The target is UPF0122 protein A6P36_03610 from an unclassified Candidatus Arthromitus, and the sequence used may be a single domain of it. The site is a mostly helical surface with hydrophobic side chains among charged ones. The binder is a nanobody, numbered sequentially along its chain. All structures and changes in binding described here are predictions, not measurements.

Target sequence: MDKKDLENRNQIILLIDVYGELLTEKQKRILELYFFDDLSLVEISKINNSSRQSILYSINKSIDQLKIFEEKMKILEKDRELKTKKEILLKKLSECLDYDSNCELYNFIENM

Starting nanobody: EVQLVESGGGLVQAGGSLRLSCVASGIISRYNLMAWYRQPPGNERDWVATIADSNTFDADSVKGRFTVSRDNAKNTLYLQMNSLEPEDTATYYCWDNINKIWGQGTLVTVSS

Co-folded model of the target and the binder:
């Protein structure tokens, strides 16, 4: 698995974690079997008594729906922005305030 | 622990309007994804609308007719339902995605 495929898989897993409940129960189960349980399309098709093509279609449709949710809701985008702002703030604090004397403030920011 | 209580359901004529409320017993971050679902009699629970921060996204079946909103000071999620149709008859549920909890539901019946 090359780097692009791994990053794409990790992105899809994040989308399932945030938005998966907004899909139908059938869609969510098929995604969980494929991405979390690492079942092949053939194995999933046997469990669902469906063709391999039908399972692949369901997976691709569900991924497209998850991407539309992120496009509209931007939860992952905003989470990344917050993480970046926290890192910048902590770096600026470390230039002015030592950690040992301000441990509670540093802990508060990291746990925001 | 967070609990969700829906209210505002009832009997309404086709073409009418209702406003559903979902009050949370604990603090809910404005960045938390909250959603409305509905379960028509004898059917699976279907996604209706979502809100996170100021971003919203609605199912095609209710687009332009339903509006989701929230009042952070009251820890309350709203669903304004306009131009109601008999097909909108269902028990409506509030969903908190971070805590993975459902409300008890409120019944909406739309008569022709």
């Amino acid at each position: 698995m090359d780097k692009k495929d791994l990053e794409n898989r990790n992105q899809i897993i994040l989308l399932i974690d945030v938005y998966g409940e907004l899909l139908t129960e059938k869609q969510k189960r098929i995604l969980e079997l494929y991405f979390f349980d690492d079942l092949s399309l053939v194995e999933i098709s046997k469990i669902n008594n469906s063709s391999r093509q039908s399972i692949l279609y369901s997976i691709n449709k569900s991924i497209d729906q998850l991407k539309i949710f992120e496009e509209k809701m931007k939860i992952l985008e905003k989470d990344r922005e917050l993480k970046t702002k926290k890192e910048i703030l902590l770096k600026k604090l470390s230039e002015c305030l030592d950690y040992d004397s301000n441990c509670e403030l540093y802990n508060f920011i990291e746990n925001m | 622990e967070v609990q969700l209580v829906e209210s505002g359901g009832g009997l309404v004529q086709a073409g009418g309007s209702l406003r559903l409320s979902c009050v949370a017993s604990g603090i809910i971050s404005r960045y938390n994804l909250m959603a409305w679902y509905r379960q028509p009699p004898g059917n699976e629970r279907d996604w209706v609308a979502t809100i996170a921060d100021s971003n919203t996204f609605d199912a095609d079946s209710v687009k332009g007719r339903f509006t989701v909103s929230r009042d952070n000071a009251k820890n309350t999620l709203y669903l304004q339902m306009n131009s109601l149709e008999p097909e909108d008859t269902a028990t409506y549920y509030c969903w908190d995605n971070i805590n993975k909890i459902w409300g008890q539901g409120t019944l909406v019946t739309v008569s022709s």

In the starting model, binder Leu33, Thr50 and Ala52 together cover target Tyr19, Leu22, Met73 and Ile75. Binder Trp47 and Phe57 meet target Phe69, and binder Trp95 lies against target Glu21. Binder Tyr37, Asn55 and Asn97 hydrogen-bond to the backbone of target Glu21, Met73 and Val18, respectively, and binder Asp53 forms a salt bridge with target Lys78. Every replacement is made in the nanobody, and each mutant is built from and compared with the best design so far.

## Mutant 1: position 31

In the model, p.Tyr31Asn in CDR1 seems to enhance affinity. Neither the aromatic tyrosine nor the smaller, polar asparagine holds a steady contact with the target, so the contacts do not explain the gain. The replacement is carried forward.

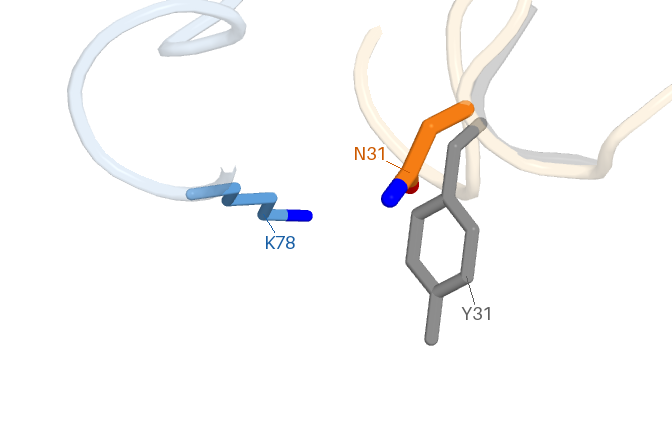
Close-up of p.Tyr31Asn with target Lys78, showing the old side chain in gray, the new one in orange and the target in blue. The close-ups each come from a single predicted structure, whose polar contacts are dashed; only those that persist from model to model count as bonds in the text.

## Mutant 2: positions 57 and 95

When p.Phe57Ala in CDR2 and p.Trp95Ala in CDR3 are applied together, predicted binding strengthens. Phe57 rests on target Ile68, Phe69 and Lys72, whereas Ala57 only grazes Phe69, Lys72 and Met73. Ala95 gives up the tryptophan's contact with target Glu21. Binder Leu33 trades target Leu22 for Met73, and binder Asn97 loses its backbone hydrogen bond to target Val18.

Removing the bulky rings may let the nanobody settle more comfortably, but neither replacement can be credited alone. Both are kept.

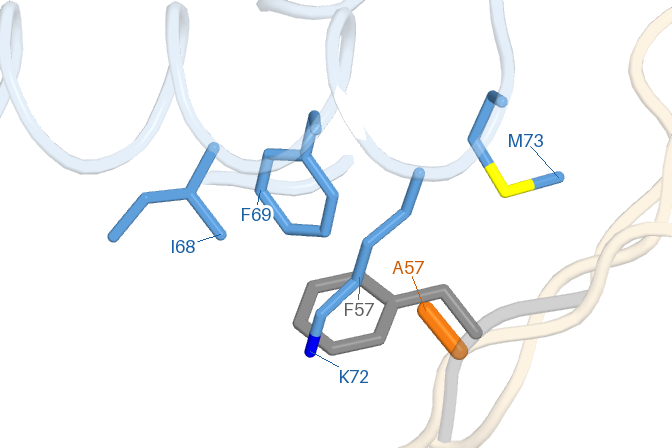
Close-up of p.Phe57Ala with target Ile68, Phe69, Lys72 and Met73.

## Mutant 3: position 52

The predicted consequence of p.Ala52Val in CDR2 is greatly weakened binding. Alanine sits against target Ile75, and valine reaches Met73 as well. However, binder Leu33 loses Met73, and binder Lys100 loses a hydrogen bond to the backbone of target Asp17. The space probably fits a methyl group better than a branched side chain, so Ala52 stays.

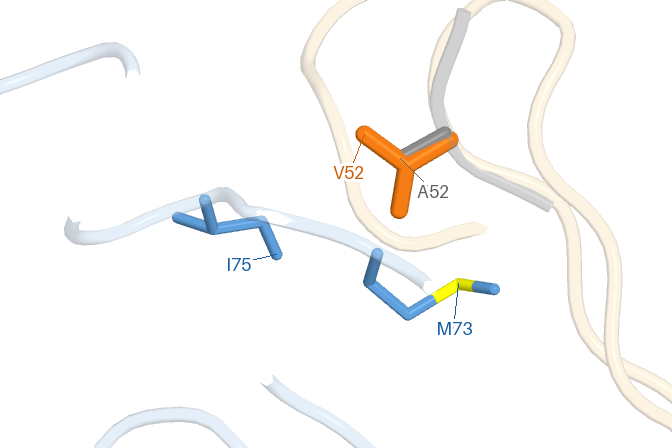
Close-up of p.Ala52Val with target Met73 and Ile75.

## Mutant 4: position 51

For the binder carrying p.Ile51Trp in CDR2, the modelled association is strongly disfavored relative to the best design so far. Both side chains merely brush target Met73, and the same Leu33 and Lys100 contacts disappear as in mutant 3. This position commonly faces a nanobody's core, so a change of shape may disturb the support for CDR2. Ile51 is retained.

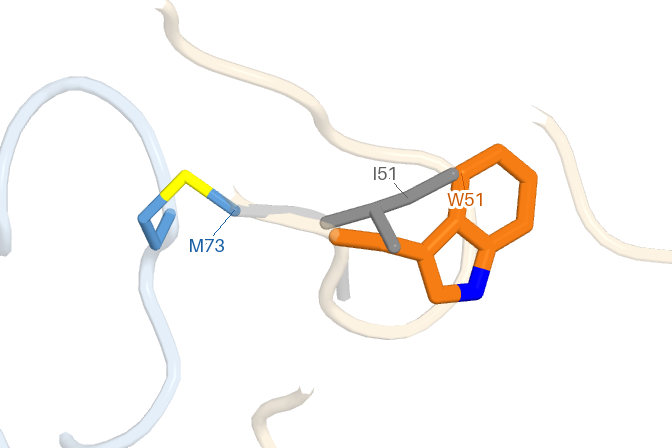
Close-up of p.Ile51Trp with target Met73.

## Mutant 5: position 55

The replacement p.Asn55Phe in CDR2 seems to diminish predicted affinity sharply. Asn55 lies against target Met73 and hydrogen-bonds to its backbone, a bond that a phenyl ring cannot make. The mutant cannot be placed reliably on the target, so its contacts are unknown and the lost bond is only a plausible cause. Asn55 stays.

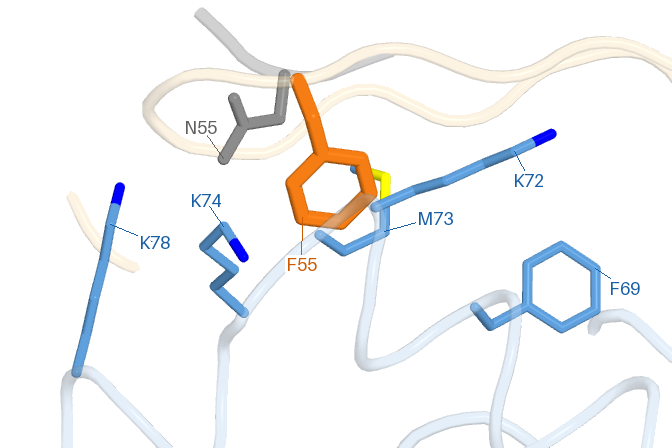
Close-up of p.Asn55Phe, laid onto the earlier design's pose, with target Phe69, Lys72, Met73, Lys74 and Lys78.

## Mutant 6: position 56

When p.Thr56Tyr is applied in CDR2, predicted binding weakens. Threonine and tyrosine each make only glancing contact with target Met73. The ring adds bulk without new packing, but the contacts offer no clear cause for the decline. Thr56 is kept.

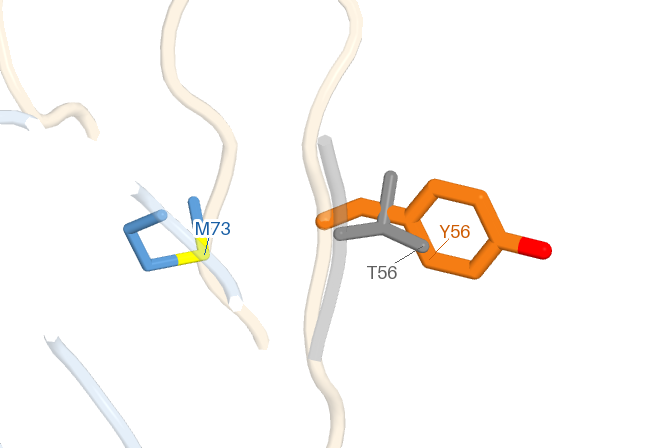
Close-up of p.Thr56Tyr with target Met73.

## Mutant 7: positions 51 and 55

The computed consequence of p.Ile51Ser with p.Asn55Leu, both in CDR2, is much weaker binding. No reliable bound arrangement emerges. Serine removes hydrophobic bulk from a residue that only skims target Met73, while leucine, though close to asparagine in size, cannot bond to that residue's backbone. Either could be responsible, and neither is adopted.

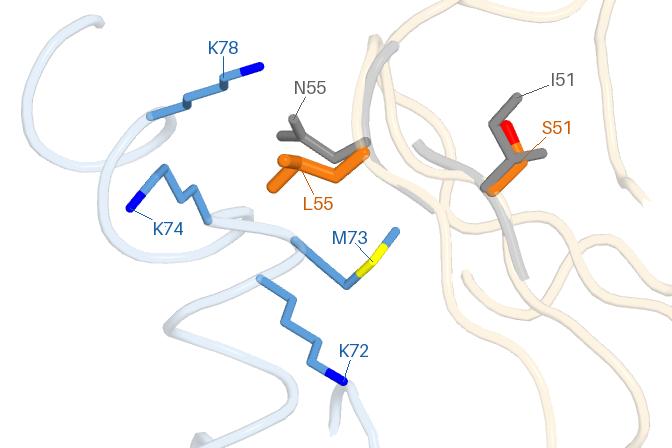
Close-up of p.Asn55Leu and p.Ile51Ser, laid onto the earlier design's pose, with target Lys72, Met73, Lys74 and Lys78.

## Mutant 8: position 56

With p.Thr56Gly in CDR2, the predicted association is strongly disfavored relative to the best design so far. Glycine grazes target Lys72 as well as Met73, and binder Ala52 gains contact with Met73. However, binder Asn55 and Lys100 lose their backbone hydrogen bonds to the target, and binder Tyr37 stops packing against target Glu21. Since tyrosine also fares worse here, threonine may help shape the loop that presents Asn55. It remains in place.

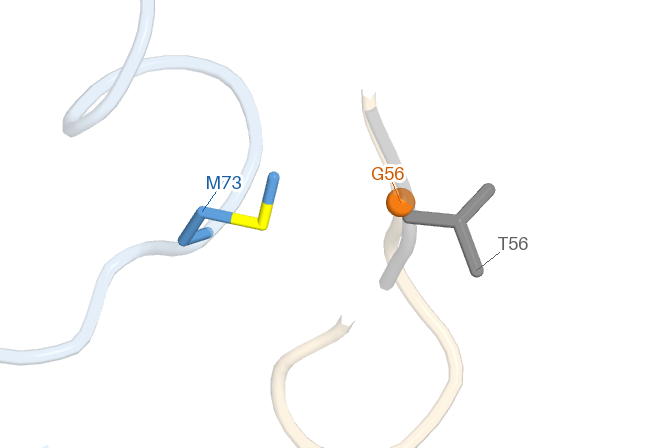
Close-up of p.Thr56Gly with target Met73.

## Mutant 9: position 31

The reversion p.Asn31Tyr in CDR1 seems to leave predicted affinity about intact. Asparagine now lightly touches target Ile75 and Lys78, and tyrosine only Ile75. The advantage seen in mutant 1 is therefore not evident in this background. Binder Lys100 again loses its bond to target Asp17, which suggests that this loss alone does not explain the earlier declines. Asn31 stays.

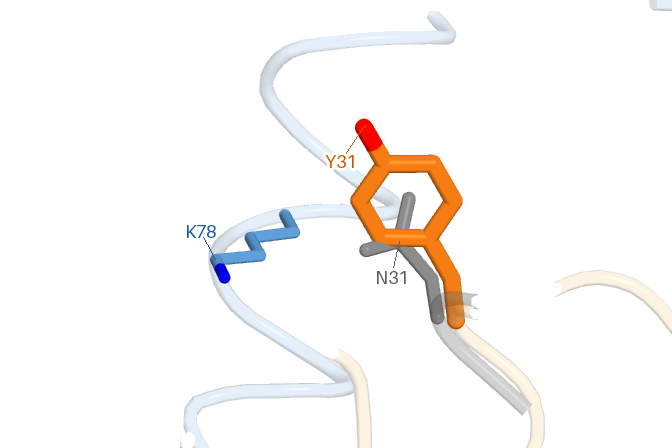
Close-up of p.Asn31Tyr with target Lys78.

## Mutant 10: position 57

When p.Ala57Ile is applied in CDR2, modelled binding weakens. Isoleucine turns alanine's light touch on target Phe69, Lys72 and Met73 into real packing, but binder Asn55 loses its hydrogen bond to the Met73 backbone. The added bulk may hold the loop out of position, costing more than the packing returns. The replacement is dropped.

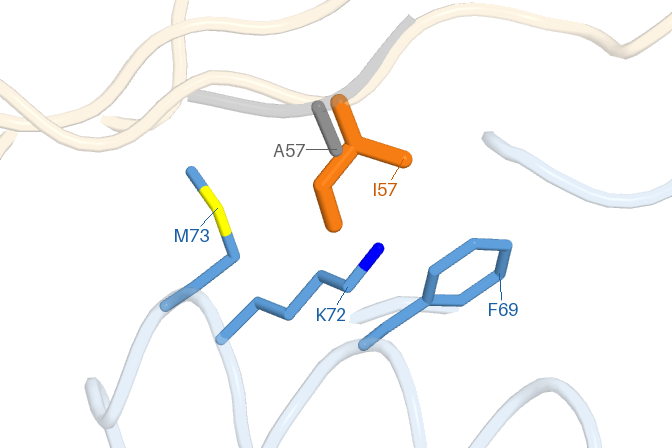
Close-up of p.Ala57Ile with target Phe69, Lys72 and Met73.

## Mutant 11: position 57

The expected consequence of p.Ala57Gly in CDR2 is weakened binding. Glycine still brushes target Lys72 and Met73 but no longer reaches Phe69. Binder Leu33 regains target Leu22, while binder Lys100 loses its bond to target Asp17. Alanine may strike a balance, being less flexible than glycine and less bulky than isoleucine, and it is retained.

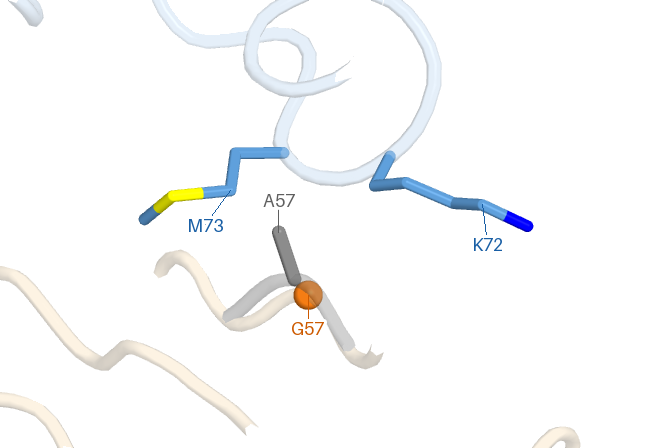
Close-up of p.Ala57Gly, with the old binder laid onto the new pose, showing target Lys72 and Met73.

## Mutant 12: position 55

For the binder carrying p.Asn55Trp in CDR2, the computed association falls far below that of the best design so far. Tryptophan lies against target Phe69 and Met73 but lacks asparagine's backbone hydrogen bond, and the nanobody shifts on the target. Binder Leu33 loses target Tyr19 and Met73, and binder Tyr37 loses its packing against target Glu21. Together with mutants 5 and 7, this suggests that the position needs a compact polar group more than hydrophobic surface. Asn55 stays.

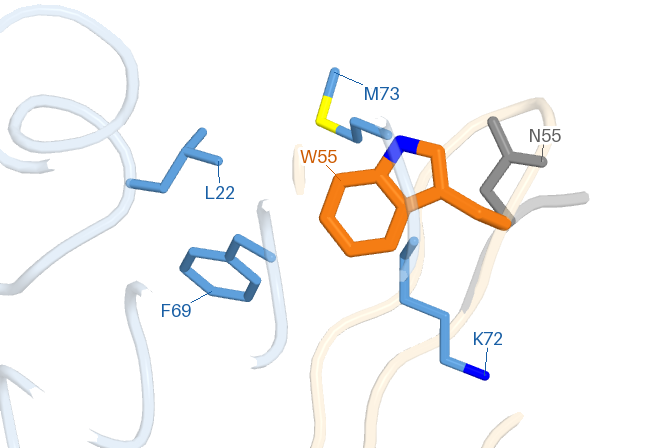
Close-up of p.Asn55Trp, with the old binder laid onto the new pose, showing target Leu22, Phe69, Lys72 and Met73.

## Mutant 13: position 50

In the model, p.Thr50Ile in CDR2 seems to enhance affinity. Threonine contacts target Leu22 and Met73, and isoleucine keeps both while extending to Phe69. Exchanging a hydroxyl for a longer hydrocarbon branch probably suits this nonpolar cluster.

Elsewhere, binder Asn31 gains a hydrogen bond to target Asp79, and binder Ile98 and Lys100 settle against target Val18 and Glu21, respectively. Tyr37's packing on Glu21 and Lys100's bond to Asp17 are lost. This mutant becomes the best design so far.

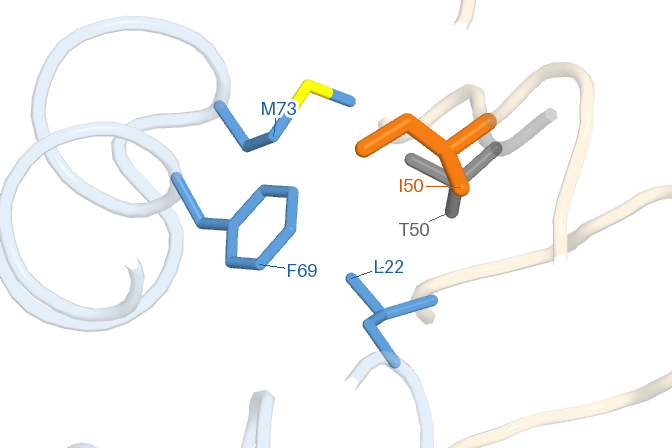
Close-up of p.Thr50Ile with target Leu22, Phe69 and Met73.

## Mutant 14: position 31

When p.Asn31Thr is applied in CDR1, predicted binding persists roughly unchanged. Asparagine now rests on target Ile75 and Lys78 and hydrogen-bonds to Asp79, whereas threonine just grazes Ile75. Those contacts apparently contribute little overall. With no clear gain, Asn31 is kept.

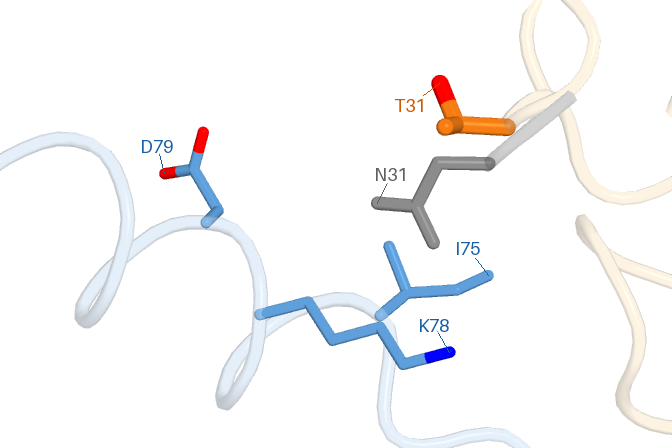
Close-up of p.Asn31Thr with target Ile75, Lys78 and Asp79.

## Mutant 15: position 33

The modelled consequence of p.Leu33Val in CDR1 is weakened binding. Leucine spans target Tyr19, Leu22 and Ile75, but the shorter, beta-branched valine keeps only Ile75. Binder Ile50 also loses target Phe69. Valine's shape probably fills this hydrophobic patch less well, and Leu33 stays.

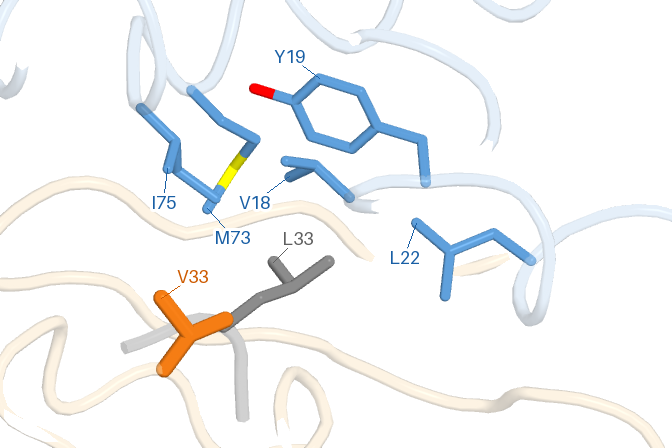
Close-up of p.Leu33Val with target Val18, Tyr19, Leu22, Met73 and Ile75.

## Mutant 16: position 33

With p.Leu33Ile in CDR1, the predicted association is strongly disfavored relative to the best design so far. Isoleucine keeps target Tyr19 and Ile75 but misses Leu22, and binder Asn31 loses its bond to target Asp79. Isoleucine matches leucine in size yet branches next to the backbone, as valine does, so shape probably matters here. The contacts do not explain why its penalty exceeds valine's. Leu33 is retained.

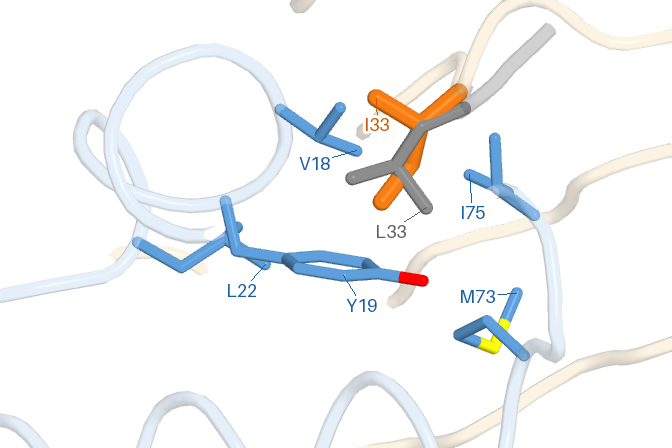
Close-up of p.Leu33Ile with target Val18, Tyr19, Leu22, Met73 and Ile75.

## Mutant 17: position 31

The replacement p.Asn31Ser in CDR1 seems to leave computed affinity essentially intact. Serine gives up asparagine's contacts with target Lys78 and Asp79 and only skims Ile75. As with threonine, the result points to a tolerant position. It is not carried forward.

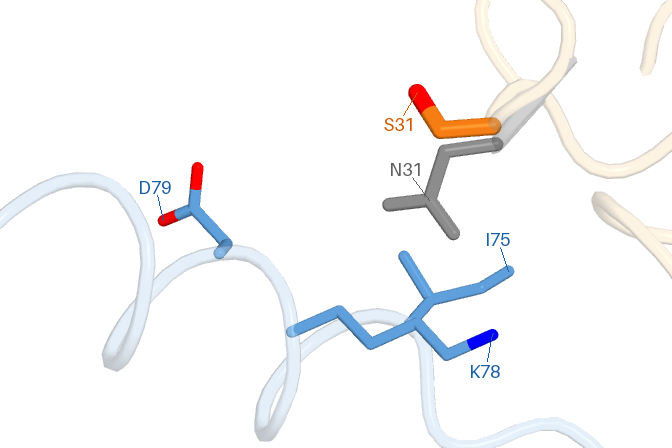
Close-up of p.Asn31Ser with target Ile75, Lys78 and Asp79.

## Mutant 18: position 98

When p.Ile98Val is applied in CDR3, binding is expected to stay about the same. Isoleucine touches target Val18, while valine, one carbon shorter, makes no lasting contact. That hydrophobic contact appears dispensable, though nothing is gained by removing it, and Ile98 stays.

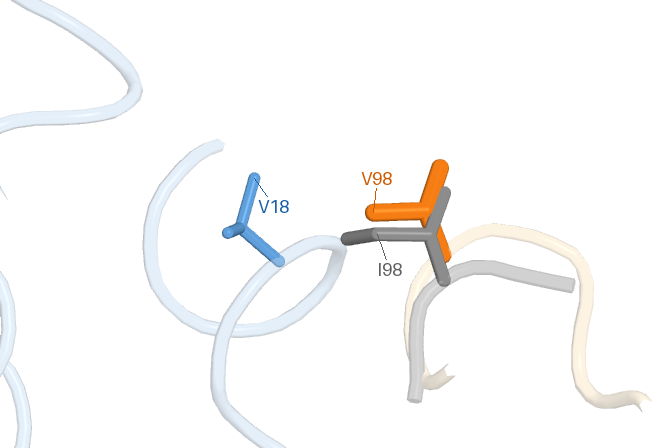
Close-up of p.Ile98Val with target Val18.

## Final design and preferences of the site

The best design overall is mutant 13, which carries p.Tyr31Asn, p.Thr50Ile, p.Phe57Ala and p.Trp95Ala. Its predicted binding is far better than the starting nanobody's, and its interface is modelled with confidence.

Final sequence: EVQLVESGGGLVQAGGSLRLSCVASGIISRNNLMAWYRQPPGNERDWVAIIADSNTADADSVKGRFTVSRDNAKNTLYLQMNSLEPEDTATYYCADNINKIWGQGTLVTVSS

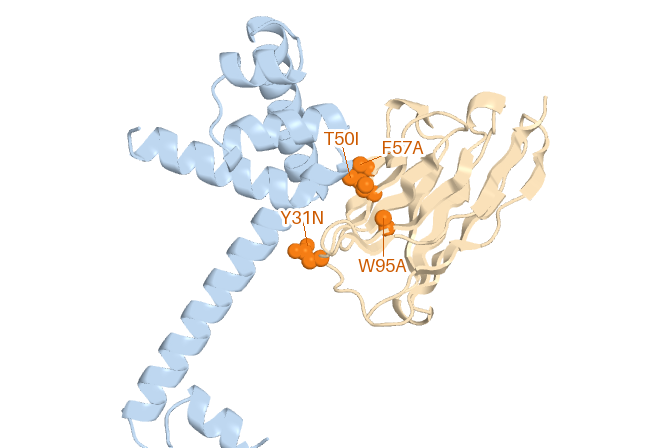
The whole final complex, with the target in pale blue, the binder in pale orange and the side chains that differ from the start as orange spheres.

The predictions favor closely fitted hydrophobic cover over target Tyr19, Leu22, Phe69, Met73 and Ile75. On the binder, this means leucine at 33, isoleucine at 50 and a small alanine at 52, alongside framework Trp47. They also favor Asn55, bonded to the backbone of target Met73, with Ile51, Thr56 and Ala57 around it. Alanine at 95 is supported only jointly with Ala57.

Binder Tyr37 bonds to the backbone of target Glu21, and binder Asp53 and Lys100 form salt bridges with target Lys78 and Glu21, although Lys100 also lies near the like-charged target Lys28. These residues, like Trp47, are never replaced, so their value is untested. Binder position 31 accepts other small polar residues, and 98 accepts valine.

The predictions argue against beta-branched residues at binder positions 33, 52 and 57, aromatic ones at 51, 55 and 56, and glycine at 56 or 57. Added packing is favored where it fills out the hydrophobic cluster, as at 50, and disfavored where it comes at the cost of Asn55's backbone hydrogen bond.